Scientist: The target is prefoldin subunit 1 from Brassica: MADEATRTAFLEIQASMIDLTGKLKQVQTQMRNKEGDRKRAYLTLEELRPLPPHTNTYKSIEREFLLEPKTVLEGEQEQKLKDSEATIASLQEKALN

The starting minibinder is: SSYILLMIDGNILAKVEAEDKPGLIFSTTDDNGNKIDIELEIKDDKLESVKLNGVEQKIRTPEEAEQ

Folding the sequences together gives this model.
């Protein structure tokens, strides 16, 4: 009974350590991906800034190009930037704990 | 002079001057390093037609996209 309980506790600790290591690796991967998303949104906004306000922008969706006003596209990229920054901050907190 | 901007997967695929073009052909590279051959026609500051790697793409306005 005591030997079995000790063996069970040891196996549970091992499983928890393997699980925690996997979760940490997943967080690190998610963070790298979101940093890429953030940089891309930032660079897109920098490219859009100097363009005339009535620039015709065509966004590809499912093998179609949709005409989208520049201001709408800027709003979408600003939201994407904001969301990626929030996700990175959340992932950074996870990685520290 | 104004511009026309083509976007794919959140990236700028091409930025071209919006002057009338009966046929403009050029190539670019996507984020994965894949070559994309672009053929486009511009009239009246608007994209009249576009082909990606020889495949014609439909062009829609926001009103049409809601239908």
């Amino acid at each position: 009974m005591a030997d079995e309980a000790t063996r069970t506790a040891f196996l549970e600790i091992q499983a928890s350590m393997i699980d925690l290591t996997g979760k940490l690796k997943q967080v690190q991967t998610q963070m790298r991906n979101k940093e890429g998303d953030r940089k891309r949104a930032y660079l897109t906004l920098e490219e859009l800034r100097p363009l005339p306000p009535h620039t015709n922008t065509y966004k590809s969706i499912e093998r179609e190009f949709l005409l989208e006003p520049k201001t709408v596209l800027e709003g979408e990229q600003e939201q994407k930037l904001k969301d990626s920054e929030a996700t990175i901050a959340s992932l950074q907190e996870k990685a520290l704990n | 002079s104004s511009y026309i901007l083509l976007m794919i997967d959140g990236n700028i695929l091409a930025k071209v001057e919006a002057e009338d073009k009966p046929g403009l052909i050029f190539s670019t590279t996507d984020d994965n390093g894949n070559k994309i051959d672009i053929e486009l026609e511009i009239k009246d500051d608007k994209l009249e037609s576009v082909k990606l790697n020889g495949v014609e793409q439909k062009i829609r306005t926001p009103e049409e996209a809601e239908q």

Colleague: Every structure and binding effect we discuss is computed, not measured.

Scientist: In the starting binder, D31 grazes target R40, Q57 lies against target R63 and F65, and I59 against target Y58. Is D31G+Q57Y+I59V harmful or helpful?

Colleague: Helpful, by prediction, so this mutant becomes the parent. G31 has no lasting contact, V59 keeps target Y58, and Y57 adds target E64. Target R63 gains packing from binder V55 and a backbone hydrogen bond with binder K58. The aromatic ring may settle this stretch, but no substitution is tested alone.

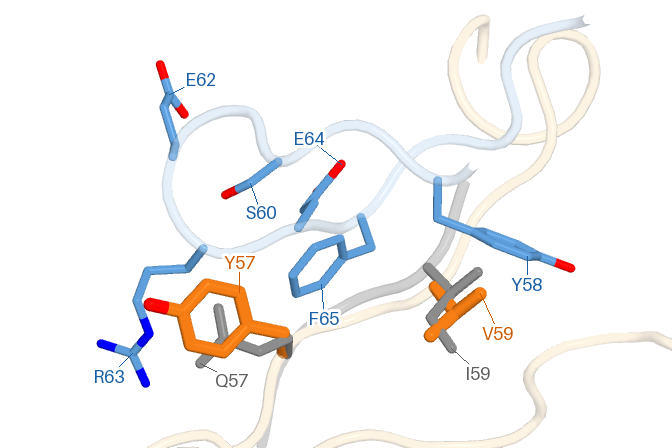
Q57Y+I59V near target Y58, R63, E64 and F65, with old side chains gray, new ones orange and target residues blue. Dashes in these pictures mark polar contacts in a single prediction; the description keeps to bonds found in a majority of the models.

Scientist: Binder I4 and V59 touch target Y58, while R60 forms a salt bridge with target E64 and backbone bonds with target F65 and L67. Any binding benefit from I4E+V59L+R60P?

Colleague: None. It's a large predicted liability, with no reliable placement of the binder. Proline lacks the amide hydrogen used in strand pairing, and glutamate puts charge at a hydrophobic contact. Either could contribute.

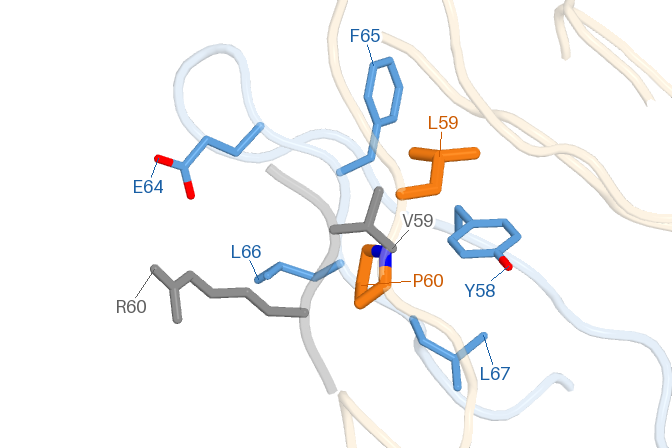
V59L+R60P beside target Y58, E64, F65 and L67.

Scientist: Binder L5 rests on target L51 and T57 and pairs its backbone with target N56 and Y58. Can you tell me whether L5S improves or worsens binding?

Colleague: Worsens it, in the model. Serine retains the backbone bonds and target T57 but loses L51. Binder Y3 picks up target P52 and N56, and binder M7 meets target K59, yet these apparently cannot replace the missing hydrophobic bulk.

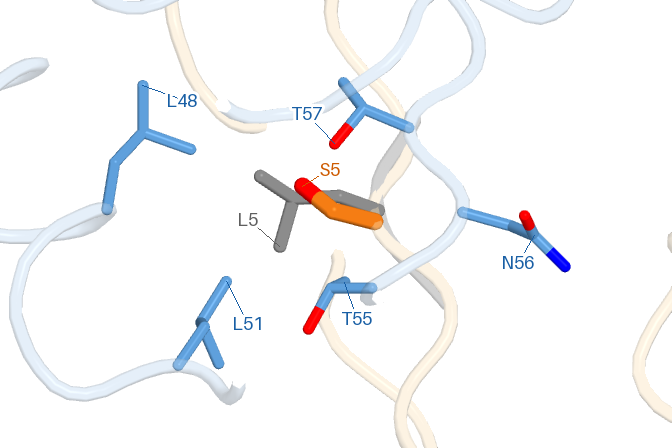
L5S among target L48, L51, N56 and T57.

Scientist: Binder L6 contacts target Y58 and F65, and V55 contacts target R63. Tell me whether L6F+V55I gains or loses affinity.

Colleague: It loses a great deal of predicted affinity. I55 keeps target R63, but F6 holds only Y58. Binder L5 shifts from target L51 to L48, while binder M7 and K15 gain target T44 and L51, respectively. The ring may fit poorly and displace the strand, though V55I could share the blame.

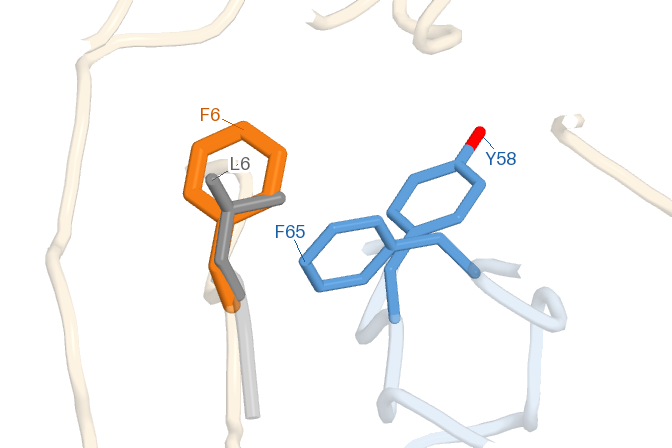
L6F with target Y58 and F65.

Scientist: Binder Y57 lies along target R63, E64 and F65. Binder K58 touches that glutamate and makes backbone bonds to its neighbors. Is Y57L+K58E harmful or helpful?

Colleague: Harmful, the prediction says. L57 loses target E64, and E58 puts a negative charge near it. Target R63 loses both its backbone bond and its contact with binder V55. Repulsion and reduced packing are both plausible causes.

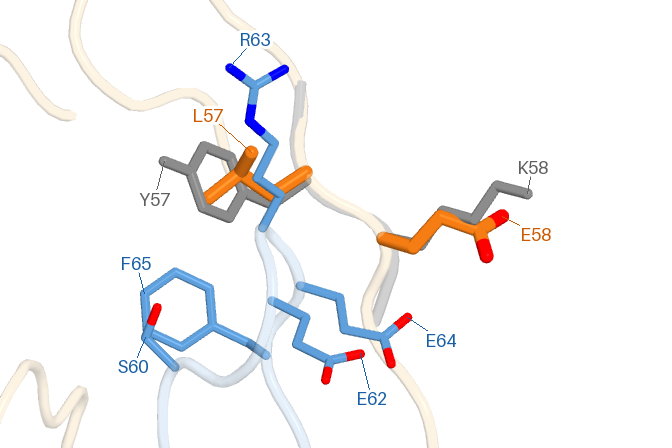
Y57L+K58E alongside target R63, E64 and F65.

Scientist: Binder S1 hardly reaches target P52, and I4 sits on target Y58. Any binding benefit from S1F+I4M?

Colleague: None. It's a predicted liability. F1 finds no stable partner, and M4 touches target N56 as well as Y58. However, binder L6 loses target Y58, and binder G10 loses its hydrogen bond to target T44. Perhaps the beta-branched isoleucine holds the strand better, though its effect isn't isolated.

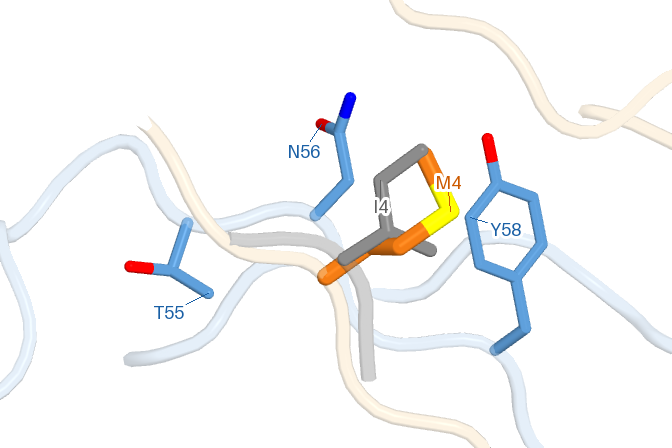
I4M near target T55, N56 and Y58.

Scientist: Binder Y3, I4 and L52 meet target L51, Y58 and F65, respectively. Does Y3N+I4W+L52I improve or worsen binding?

Colleague: Worsens it severely in the prediction, which gives no trustworthy bound arrangement. Changing these hydrophobic contacts together may spoil the fit, but there are no new contacts to show which substitution matters.

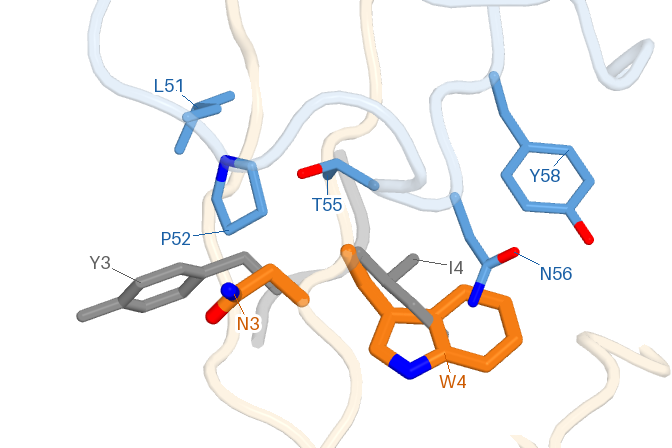
Y3N+I4W beside target L51, P52 and Y58.

Scientist: Binder L5 leans on target L51 and T57, while T61 skims target L66 and L67. Does L5Y+T61E gain or lose affinity?

Colleague: It loses predicted affinity. Y5 keeps leucine's contacts and adds target T55, and E61 settles against target L67, so the contacts don't explain the loss. A hydroxyl or a carboxylate may be costly near these nonpolar side chains.

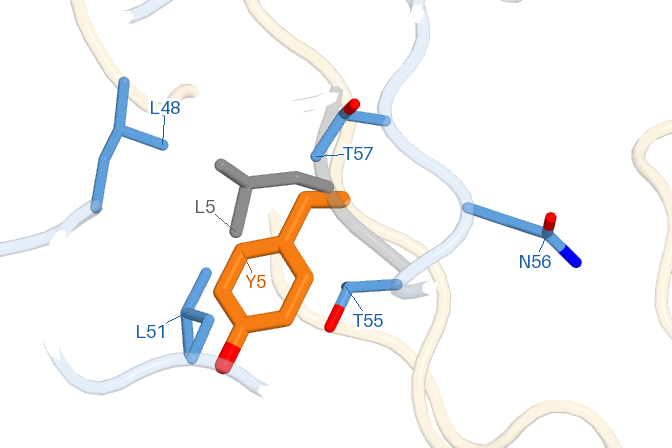
L5Y among target L48, L51, T55 and T57.

Scientist: Binder N11 only brushes target R40 and T44. Is N11Q harmful or helpful?

Colleague: Neither, apparently. Predicted binding is about the same, and the parent stays. The longer glutamine lies against target R40, but that polar contact seems to add little.

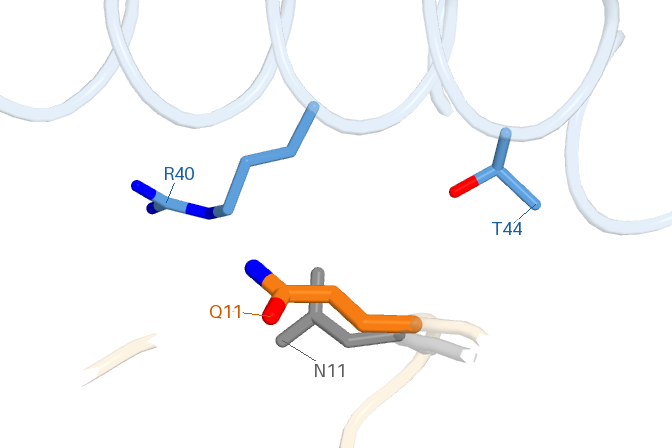
N11Q with target R40 and T44.

Scientist: Binder K46 has faint contact with target N56 and Y58, as A65 does with target L66. Any binding benefit from K46E+A65K?

Colleague: No predicted benefit, no harm, so neither is kept. E46 remains marginal, while K65 rests on target L66. Both positions probably lie too far toward the rim for charge to matter much.

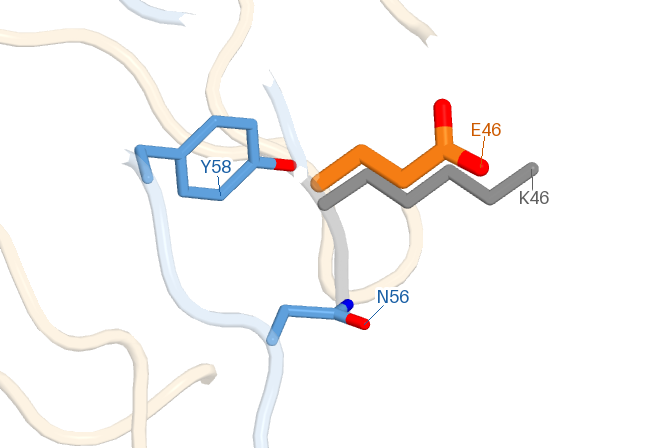
K46E near target N56 and Y58.

Scientist: The parent still has L5 against target L51 and T57. Can you tell me whether L5F improves or worsens binding?

Colleague: Improves it, by prediction, and this mutant becomes the parent. F5 keeps those contacts and the backbone bonds, and reaches target E47, L48 and L73. Binder M7, L13 and K15 gain target T44, F65 and L51, respectively, although binder G10 loses its bond to T44.

The ring seems to fill a mostly hydrophobic space between the target's helices and strand. Serine would leave that space empty, and tyrosine's hydroxyl may keep its ring from seating there, although that mutant also carries T61E.

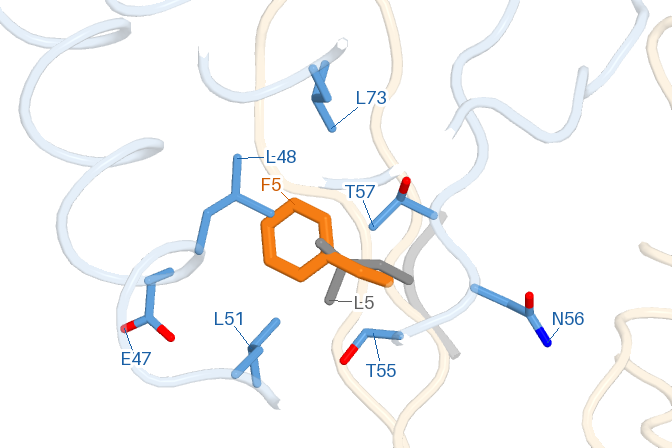
L5F among target E47, L48, L51, T57 and L73.

Scientist: Binder M7 now touches target T44, K59 and L73, with backbone bonds to target Y58 and S60. Tell me whether M7L gains or loses affinity.

Colleague: Neither; predicted affinity is essentially unchanged, and the parent stays. L7 keeps everything except target L73, which binder F5 also loses. Either aliphatic side chain seems adequate while the strand stays paired.

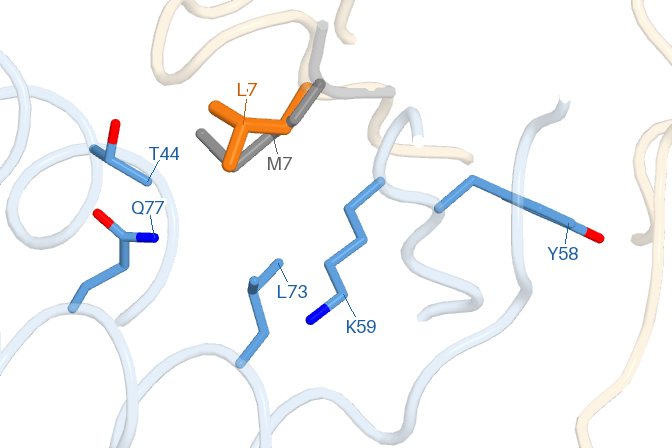
M7L beside target T44, Y58, K59 and L73.

Scientist: Binder A65 just grazes target L66. Is A65M harmful or helpful?

Colleague: Neither, in the model, so it isn't carried forward. M65 makes fuller contact with target L66, but binder K15 loses target L51 and binder P62 loses target L67. As with lysine, extra reach here seems to bring no net gain.

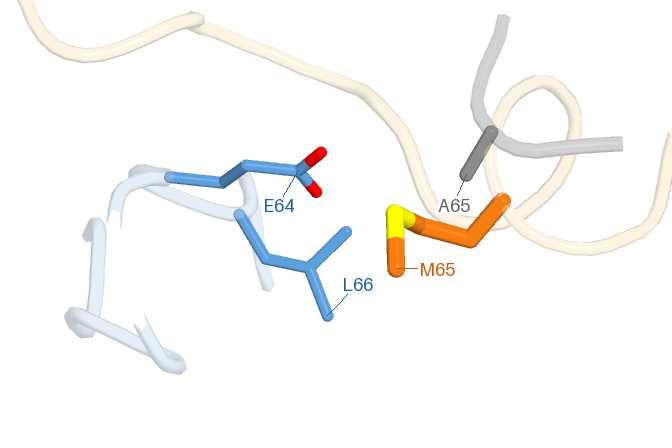
A65M near target E64 and L66.

Scientist: Binder L47 sits against target Y58 and hydrogen-bonds to it through its own backbone. Any binding benefit from L47Y?

Colleague: None. It's a major predicted liability. Y47 still touches target Y58, but the hydrogen bond disappears, as does the one from binder D45 to target N56. Binder L6 and L13 both lose target F65, and the only gain is a bond from binder D9 to target S60. The larger ring probably wedges a snug region apart.

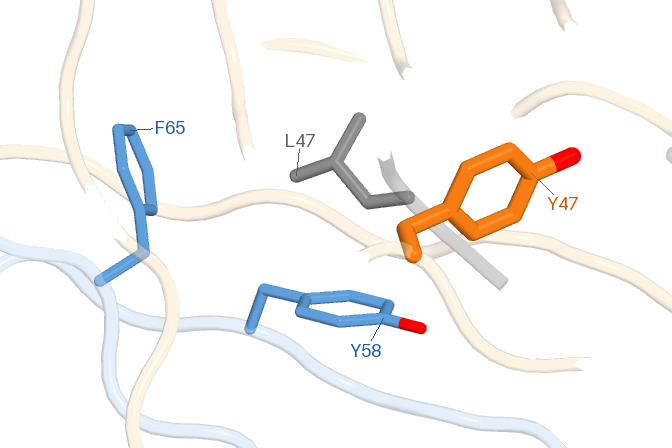
L47Y with target Y58 and F65.

Scientist: Binder M7 contacts target T44, K59 and L73, and I8 contacts target S60. Does M7L+I8F improve or worsen binding?

Colleague: Improves it, according to the prediction, and both substitutions enter the parent. L7 again gives up target L73 while keeping its backbone pairing. F8 retains target S60 and adds F65, and binder D9 bonds to S60 through its backbone. Since M7L alone looks neutral, I8F probably supplies the gain through aromatic packing, though it may depend on its neighbor.

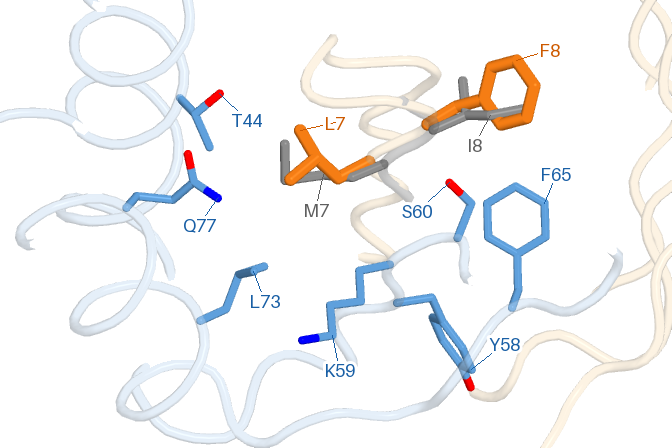
M7L+I8F alongside target T44, K59, S60 and F65.

Scientist: Binder L6 touches target Y58 and F65. Binder K58 lies against target E64 and pairs with the backbone of R63 and F65, while binder A65 skims target L66. Does L6K+K58V+A65V gain or lose affinity?

Colleague: It loses predicted affinity heavily, and the parent stays. No dependable complex emerges. Burying lysine against the target's aromatic rings is a likely cost, as is removing the positive charge beside target E64, but the effects can't be separated.

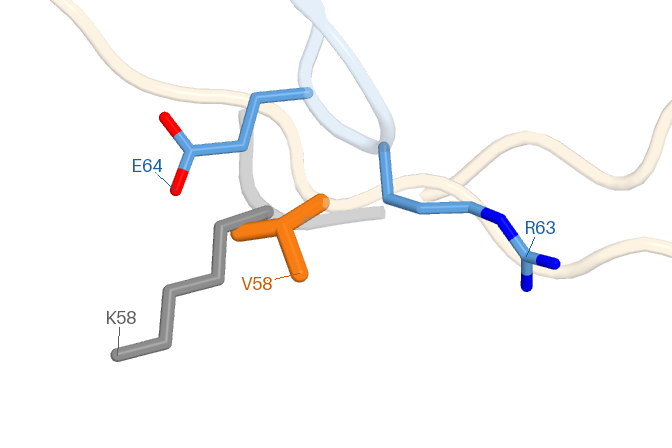
K58V beside target R63 and E64.

Scientist: Which design comes out best overall?

Colleague: The one carrying L5F+M7L+I8F+D31G+Q57Y+I59V. It is predicted to bind far better than the starting design, and its interface is modelled with confidence.

Its sequence is: SSYIFLLFDGNILAKVEAEDKPGLIFSTTDGNGNKIDIELEIKDDKLESVKLNGVEYKVRTPEEAEQ

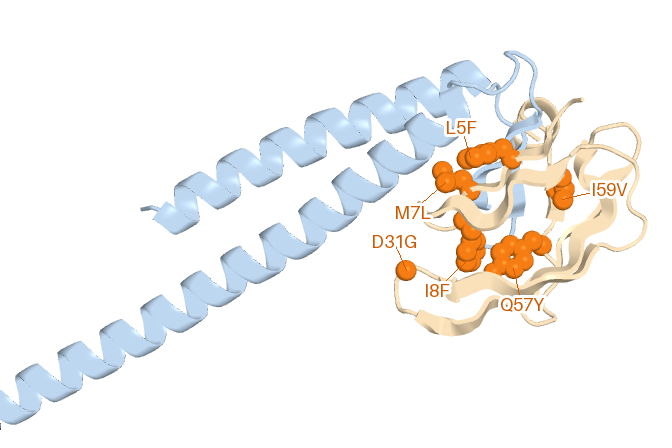
The whole final complex, with the target pale blue, the binder pale orange and side chains that differ from the start as orange spheres.

Scientist: So what does this target want from a binder?

Colleague: The predictions favor backbone pairing along two target strands. Binder positions 5 and 7 pair with target N56, Y58 and S60, while binder positions 58 and 60 pair with target R63, F65 and L67.

Around that pairing, they favor hydrophobic side chains sized to their sites. Phenylalanine suits binder position 5, facing target L48, L51 and L73, and position 8, facing target F65. Leucine suits binder positions 6 and 47 against target Y58, and position 7 accepts leucine or methionine. Near target E64, the favored binder has Y57 and the positively charged K58 and R60. Keeping binder I4 also looks prudent, though its replacements all come with other substitutions.

The predictions argue against a small polar residue at binder position 5 and a bulky ring at 47. Less certainly, because the evidence comes from combined substitutions, they disfavor tyrosine at 5, a ring or charge at 6, an acid at 58 and proline at 60. Longer side chains at binder positions 11 and 65 can add contacts without improving predicted binding.